Antibody substitutions against a bacterial DUF3006 domain-containing protein

The site on this bacterial DUF3006 domain-containing protein posed a mixed chemical problem. Its strands and loops set acidic side chains beside arginines and exposed hydrophobic groups, so an antibody Fv had to cover nonpolar surface while accommodating charges of both signs. All structures and effects reported here came from computer modelling, and none was measured.

Target sequence: MKKLPRIEVGYHAFARGAEEEFGAVRDVRPADKEIIVDVEDFGDVPVPLDAVEAVVEQKVIIDVSQLDEDVRQAIANAHRDEDYP

Starting Fv: VH: EVQLLESGGGVVQPGGSLRLSCAASGFIDINLASNWVRQAPGRGLEWVSAIKGPRGKTYYADSVKGRFTISRDNSKNTLYLQMNSLRAEDTAVYYCAKNNEQRMTGFIVQLMGYWGQGTLVTVSS VL: DIVMTQSPLSLPVTPGEPASISCRSSQSLVKINGSSYLDWYLQKPGQSPQLLIYLASNRASGVPDRFSGSGSGTDFTLKISRVEAEDVGVYYCMQSLQKVYTFGQGTRLEIK

The predicted pose of the binder on its target:
């Protein structure tokens, strides 16, 4: 059975090619074939394991094109307004 | 069944310190947020502090920032509030509140679904 | 911080009649997911707060269907279709949009 490396709570979540994380793994739910990612300035999002492209160095690399539009928008904005109050 | 029990309240002089504890019984998801909420006598509710997520990020109301420190011991399912430099306006019943989660379409919301019975802190000369 | 303003602050009601409580936020509570992050709590006399309504309109588990929430953005309403004696207490709205939560001042519902 082909599997990704083990994903653990606390791993940082990155979009493909991004230099900074957009969130972190809050929970791993193998029975539901998903992880729960705390997305910065959005909240907790169930992410299908099929959307995880790679697991390296305590990071999960996520194909954000498989996520809903509102989640993709939140991820795209995660570091845009660093001066935001 | 999840139950929360606060302890450590009491009478303390202005400028003093007190540490509150909130012991959880039953099965608790330690990665969901834990909160302190207070209520001064005859007044409304005021959210004071939370510790959130697996990295344990902490957040404080401006009224307590720099004086209060929230922490948790996951091995004991216990939440703490260290209160320093206490003032008369800190007199209140302090509740701990533990989040549960509710699955929605496409996201999960955390809700303060579990509450303790509160512990009274009185700051008086 | 987001300021939450409730109206009225005191609400005497005759049992069996409806009640309505207004809550207004100083800024929109809508996240990109389309939901308004506005919750309602009840504190009965001598008790801890309990969650009634979450995300403006969803009843928490065990809450009777005579309670309903509505509104979006900045203006929200909690309605009780027929007030019962057990409904007395102080009702609070709370925003959970930001990392720092804030409550409204509370509305005291009393039987007249």
């Amino acid at each position: 059975m082909k599997k990704l490396p083990r994903i653990e709570v606390g791993y940082h979540a990155f979009a493909r090619g991004a230099e900074e994380e957009f969130g972190a793994v809050r929970d791993v739910r193998p029975a539901d074939k998903e992880i729960i990612v705390d997305v910065e300035d959005f909240g907790d999002v169930p992410v299908p394991l099929d959307a995880v492209e790679a697991v390296v160095e305590q990071k999960v690399i996520i194909d954000v094109s498989q996520l809903d539009e509102d989640v993709r928008q939140a991820i795209a904005n995660a570091h845009r307004d660093e001066d935001y109050p | 069944e999840v139950q929360l029990l606060e302890s450590g309240g009491g009478v303390v002089q202005p400028g003093g310190s007190l540490r509150l504890s909130c012991a959880a019984s039953g099965f608790i998801d330690i990665n969901l947020a834990s909160n302190w909420v207070r209520q001064a006598p005859g007044r409304g509710l005021e959210w004071v502090s939370a510790i959130k997520g697996p990295r344990g990020k902490t957040y404080y109301a401006d009224s307590v920032k720099g004086r209060f420190t929230i922490s948790r011991d996951n091995s004991k399912n216990t939440l703490y509030l260290q209160m320093n430099s206490l003032r008369a306006e800190d007199t209140a019943v302090y509740y701990c509140a533990k989040n549960n989660e509710q699955r929605m379409t496409g996201f999960i919301v955390q809700l303060m679904g579990y509450w303790g019975q509160g512990t009274l802190v009185t700051v008086s000369s | 911080d987001i300021v939450m303003t409730q109206s009225p602050l005191s609400l005497p009601v005759t049992p069996g009649e409806p009640a309505s409580i207004s809550c207004r936020s100083s800024q929109s509570l809508v996240k990109i997911n389309g939901s308004s992050y506005l919750d309602w709590y009840l504190q009965k006399p001598g008790q801890s707060p309990q969650l009634l309504i979450y995300l403006a309109s969803n009843r928490a588990s065990g809450v009777p269907d005579r309670f309903s929430g509505s509104g979006s953005g900045t203006d929200f309403t909690l309605k009780i279709s027929r007030v019962e004696a057990e409904d007395v207490g102080v009702y609070y709205c709370m925003q959970s949009l930001q990392k720092v939560y804030t409550f409204g001042q509370g509305t005291r519902l009393e039987i007249k």

Antibody residues are marked HC (heavy chain) or LC (light chain), and unmarked residues belong to the target. Numbering runs sequentially along each chain rather than by an antibody scheme.

Round 1. HC E101→D shortened a CDR-H3 glutamate that formed salt bridges with target R26 and R29. The calculation strongly disfavored it. No reliable binding pose emerged, perhaps because aspartate, with the same charge but one methylene fewer, could not reach the arginines.

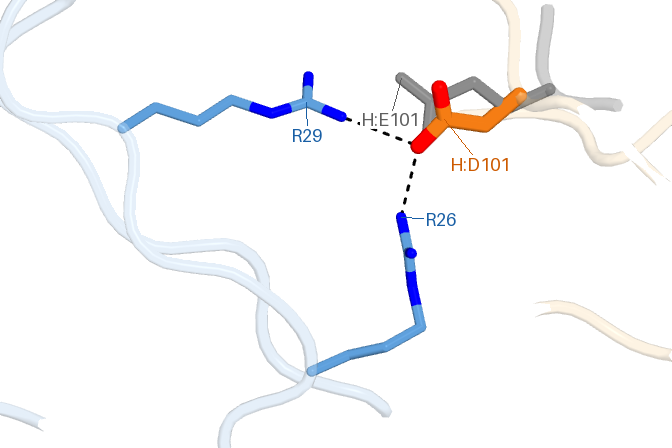
HC E101→D beside target R26 and R29, with the old side chain gray, the new one orange and target residues blue. These views use one predicted model apiece and draw its polar contacts as dashes; the text goes by what most predictions agree on, which may be fewer bonds.

Round 2. HC R103→I replaced a CDR-H3 arginine that paired with E34 and lay against P46, close to the like-charged R29. The design ranked far worse and could not be placed with confidence. The salt bridge probably mattered more than any repulsion from R29.

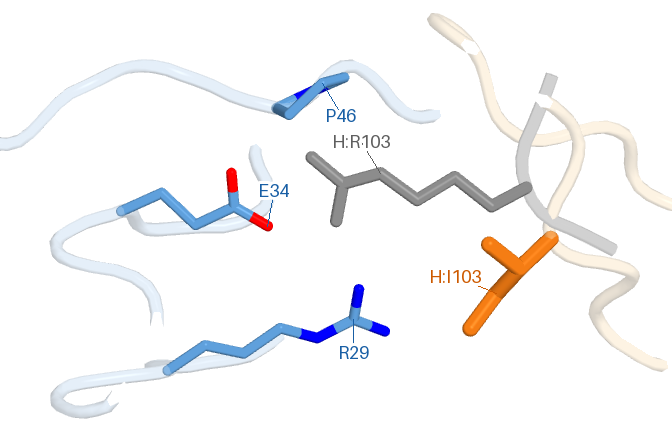
HC R103→I with target R29, E34 and P46.

Round 3. HC K52→R/G106→T altered a CDR-H2 lysine with no stable target contact and a CDR-H3 glycine that grazed V45, P46, D68 and V71. The pair was predicted to be harmful. The pose became uncertain, and neither substitution could be singled out.

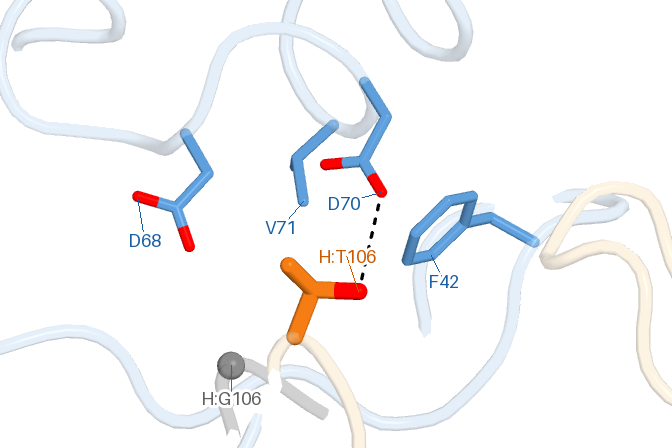
HC G106→T with target F42, D68, D70 and V71.

Round 4. HC Q110→T removed a CDR-H3 amide that hydrogen-bonded to D44. This was expected to hurt. The model settled on no dependable pose; threonine was presumably too short to keep that bond.

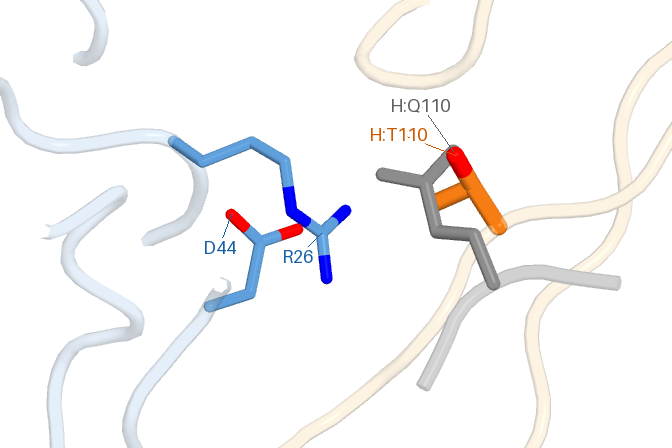
HC Q110→T with target R26 and D44.

Round 5. HC N31→L put a hydrophobic side chain where a CDR-H1 asparagine had brushed V9 and R26. The ranking was essentially unchanged. Leucine rested against V9, but this peripheral contact apparently added little, and it was not kept.

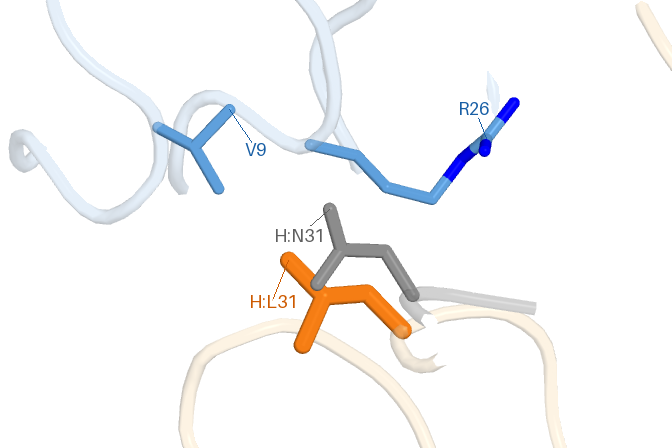
HC N31→L with target V9 and R26.

Round 6. HC K52→R/R55→G changed two CDR-H2 residues, the lysine without a steady partner and an arginine that skimmed H12, E21 and A24. The pair was predicted to be harmless but no better. Neither new residue held a contact, suggesting that these positions contributed little directly. The starting design remained the current lead.

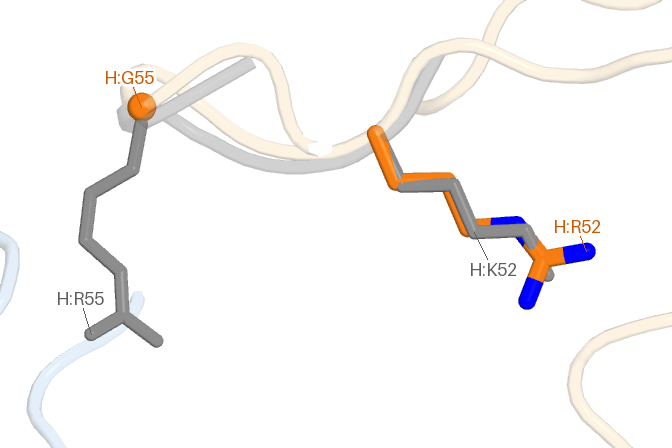
HC K52→R/R55→G, with the old binder laid onto the new pose and no target residue near enough to draw.

Round 7. HC G106→T/LC K99→D combined the threonine from round 3 with a charge reversal at a CDR-L3 lysine salt-bridged to D41; the glycine had made only glancing contacts. This design ranked better and became the current lead. HC T106 packed against F42 and D68, LC D99 had no lasting contact, and the pose shifted. LC I32 now lay against D41 and formed a backbone-to-backbone hydrogen bond with it, while LC N33 bonded to the F42 backbone. HC P54 and HC E101 lost R26, and HC Q110 lost D44. The closer fit of CDR-L1 may have outweighed those losses. Neither substitution was tested alone, so the credit belonged to the pair.

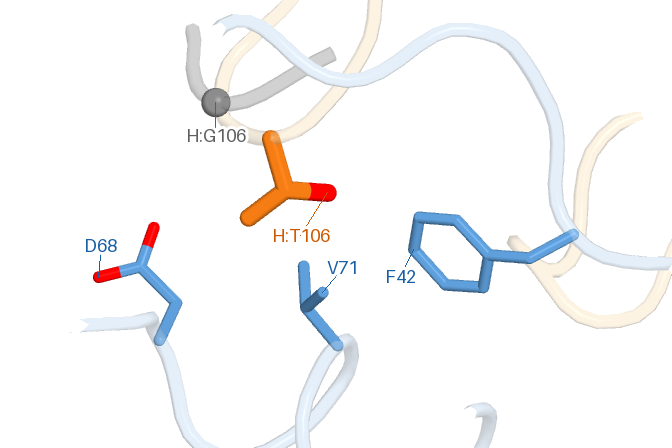
HC G106→T with target F42, D68 and V71.

Round 8. HC T106→Y enlarged the residue that sat against F42 and D68. It was expected to hurt badly. Tyrosine contacted D68 and D70 but not F42, which suggested that the ring was too bulky for threonine's niche and lay against acidic surface instead.

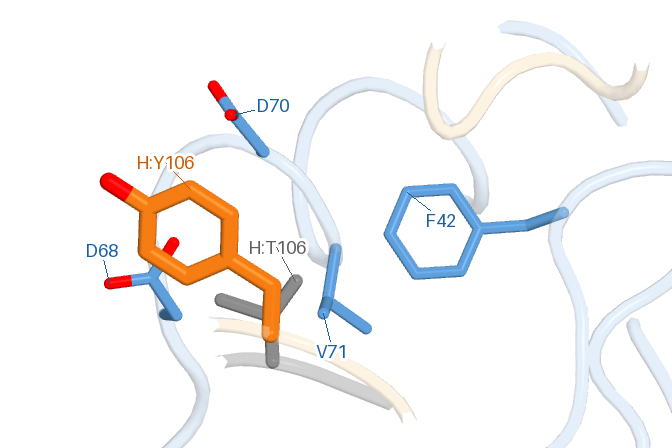
HC T106→Y with target F42, D68, D70 and V71.

Round 9. LC N33→S/Y37→F changed two CDR-L1 residues near F42: the asparagine packed against it and bonded to its backbone, while the tyrosine only brushed it. The result ranked far below the current lead. Serine kept the packing but lost the hydrogen bond, LC F37 made no steady contact, and HC F107 settled against F42. The lost bond was a plausible cause, though the missing tyrosine hydroxyl could also have mattered.

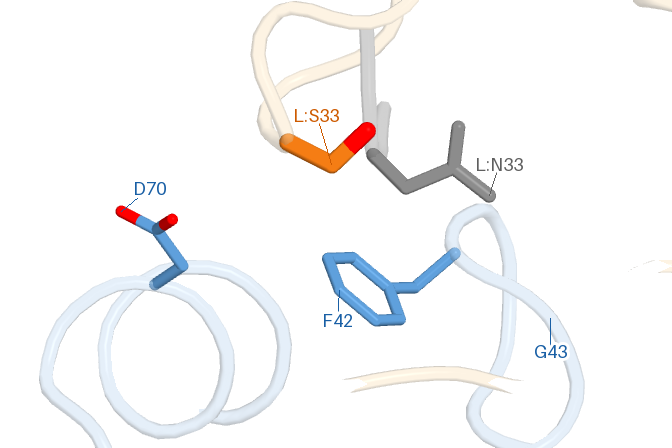
LC N33→S with target F42, G43 and D70.

Round 10. HC F107→R introduced a charge in place of a CDR-H3 ring that lightly touched F42, D44 and P46. The calculation weighed heavily against it. Arginine packed against F42 and paired with D70, and HC E101 regained R26, but the pose moved and LC I32 lost its backbone bond to D41. Two added salt bridges did not compensate, possibly because the ring had supported the loop arrangement.

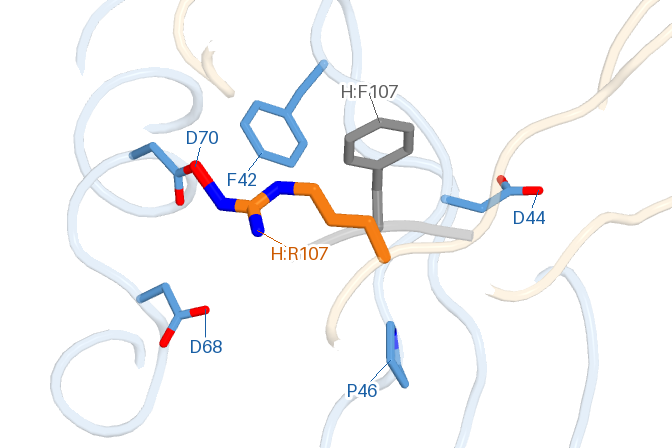
HC F107→R with target F42, D44, P46, D68 and D70.

Round 11. HC I108→R replaced a CDR-H3 isoleucine that lay across I36, D44 and P46 and hydrogen-bonded to D44 backbone to backbone. It was predicted to be very harmful. No trustworthy pose remained. A long, charged side chain probably suited the nonpolar patch at I36 and P46 poorly, despite the acids nearby.

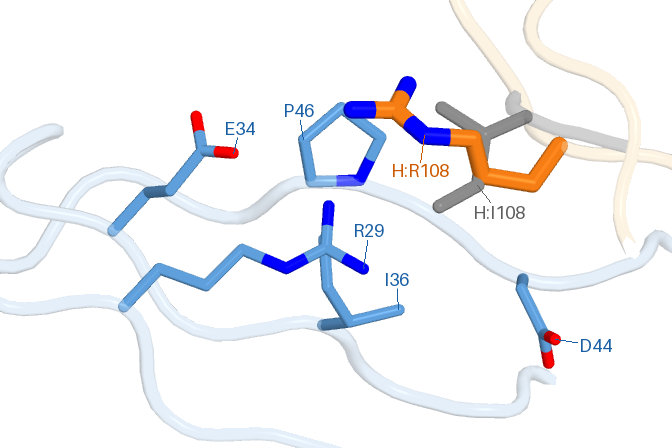
HC I108→R with target R29, E34, I36, D44 and P46.

Round 12. LC Y37→N removed the ring that had just grazed F42. The design ranked much worse. Asparagine held no target contact, and in a shifted pose LC I32 lost both its packing and its backbone bond with D41. HC D29 and HC L32 met R26, and HC P54 met G10, without making up the difference. The tyrosine may have braced CDR-L1, a role that could also bear on round 9.

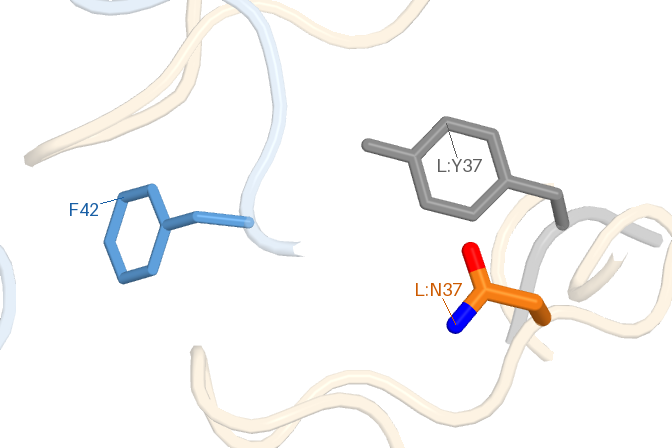
LC Y37→N with target F42.

Round 13. LC I32→L moved the side-chain branch of the residue that packed against D41 and F42 and bonded to the D41 backbone. The calculation favored it, making it the current lead. Leucine kept all those contacts and also reached A74, while HC N31 came to rest against D27. Branching farther from the backbone likely let it fill the space between F42 and the helix carrying A74.

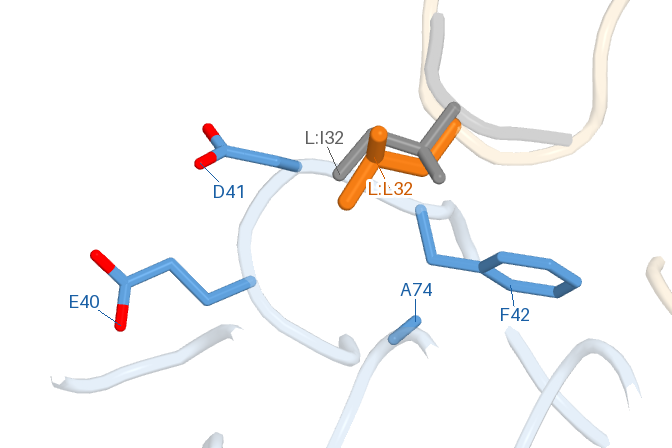
LC I32→L with target E40, D41, F42 and A74.

Round 14. HC R55→E reversed the charge of a CDR-H2 residue that by now lay against V9. It was expected to help and was carried into the current lead. Glutamate only skimmed V9, so direct contacts did not explain the gain. A negative charge may have suited this position, but no partner for it appeared.

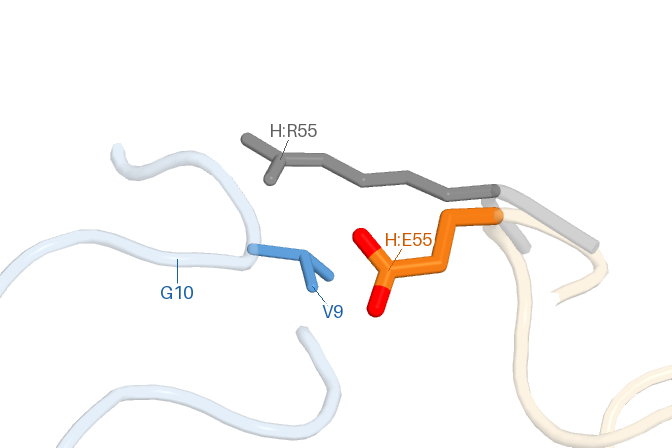
HC R55→E with target V9 and G10.

Round 15. HC E101→W/I108→Y placed aromatic rings at the glutamate paired with R29 and the isoleucine covering I36, D44 and P46. The pair was strongly disfavored. Tryptophan lay against R26, I36 and D44 and hydrogen-bonded to D27. Tyrosine bonded to R29 and E34 and kept I36, P46 and the D44 backbone bond, and HC R103 was no longer close to R29. Losing the salt bridge or crowding the strands could have offset the new contacts, but the two substitutions were not separated.

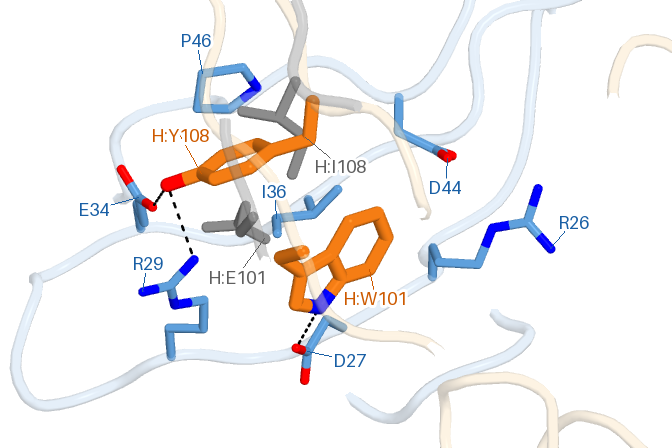
HC E101→W/I108→Y with target R26, D27, R29, E34, I36, D44 and P46.

Round 16. HC T106→N/F107→Y changed the threonine resting on D68 and the phenylalanine at the edge of F42, D44 and P46. The design ranked about level with the current lead and was not adopted. Asparagine stayed against D68 and hydrogen-bonded to D68 and D70, while tyrosine remained in light contact. Bonds to exposed carboxylates may have gained little over those that water supplies.

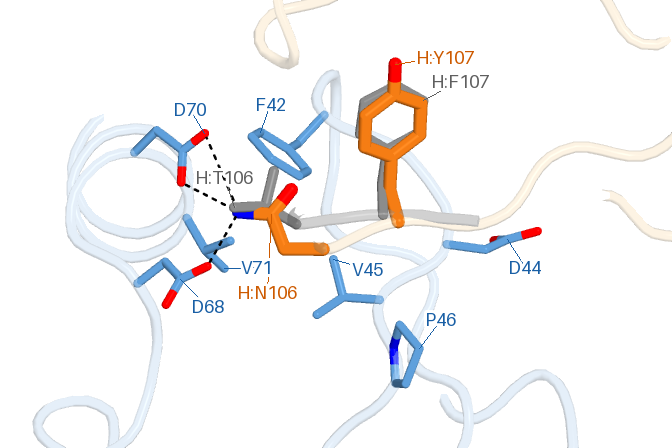
HC T106→N/F107→Y with target F42, D44, V45, P46, D68, D70 and V71.

The best design overall came from round 14 and carried HC R55→E/G106→T and LC I32→L/K99→D. It ranked far above the start, with a confidently predicted interface.

Final Fv: VH: EVQLLESGGGVVQPGGSLRLSCAASGFIDINLASNWVRQAPGRGLEWVSAIKGPEGKTYYADSVKGRFTISRDNSKNTLYLQMNSLRAEDTAVYYCAKNNEQRMTTFIVQLMGYWGQGTLVTVSS VL: DIVMTQSPLSLPVTPGEPASISCRSSQSLVKLNGSSYLDWYLQKPGQSPQLLIYLASNRASGVPDRFSGSGSGTDFTLKISRVEAEDVGVYYCMQSLQDVYTFGQGTRLEIK

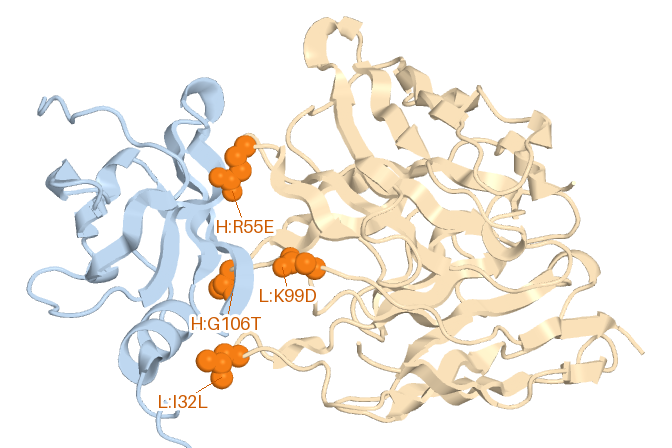
The final complex, with the target pale blue, the binder pale orange and side chains that differ from the start as orange spheres.

The predictions favored an interface carried by CDR-H3 and CDR-L1. On CDR-H3, they preferred glutamate at HC 101 for target R29, arginine at HC 103 for E34 and P46, and isoleucine at HC 108, covering I36 and P46 with its backbone bonded to D44. HC 106 suited a small polar residue beside D68. On CDR-L1, LC K31, LC L32 and LC N33 gathered around F42, with the leucine reaching A74 and bonding to the D41 backbone, and the asparagine bonding to the F42 backbone. Aromatic residues at HC 107 and LC 37 were favored despite little direct contact, and glutamate was preferred over arginine at the peripheral HC 55.

The calculations argued against shortening or removing the CDR-H3 salt-bridging side chains, placing arginine at HC 107 or HC 108, and adding bulky rings at HC 106 or at HC 101 and HC 108 together. Extra contacts gave no predicted advantage when they came at the cost of the CDR-L1 backbone bond to D41.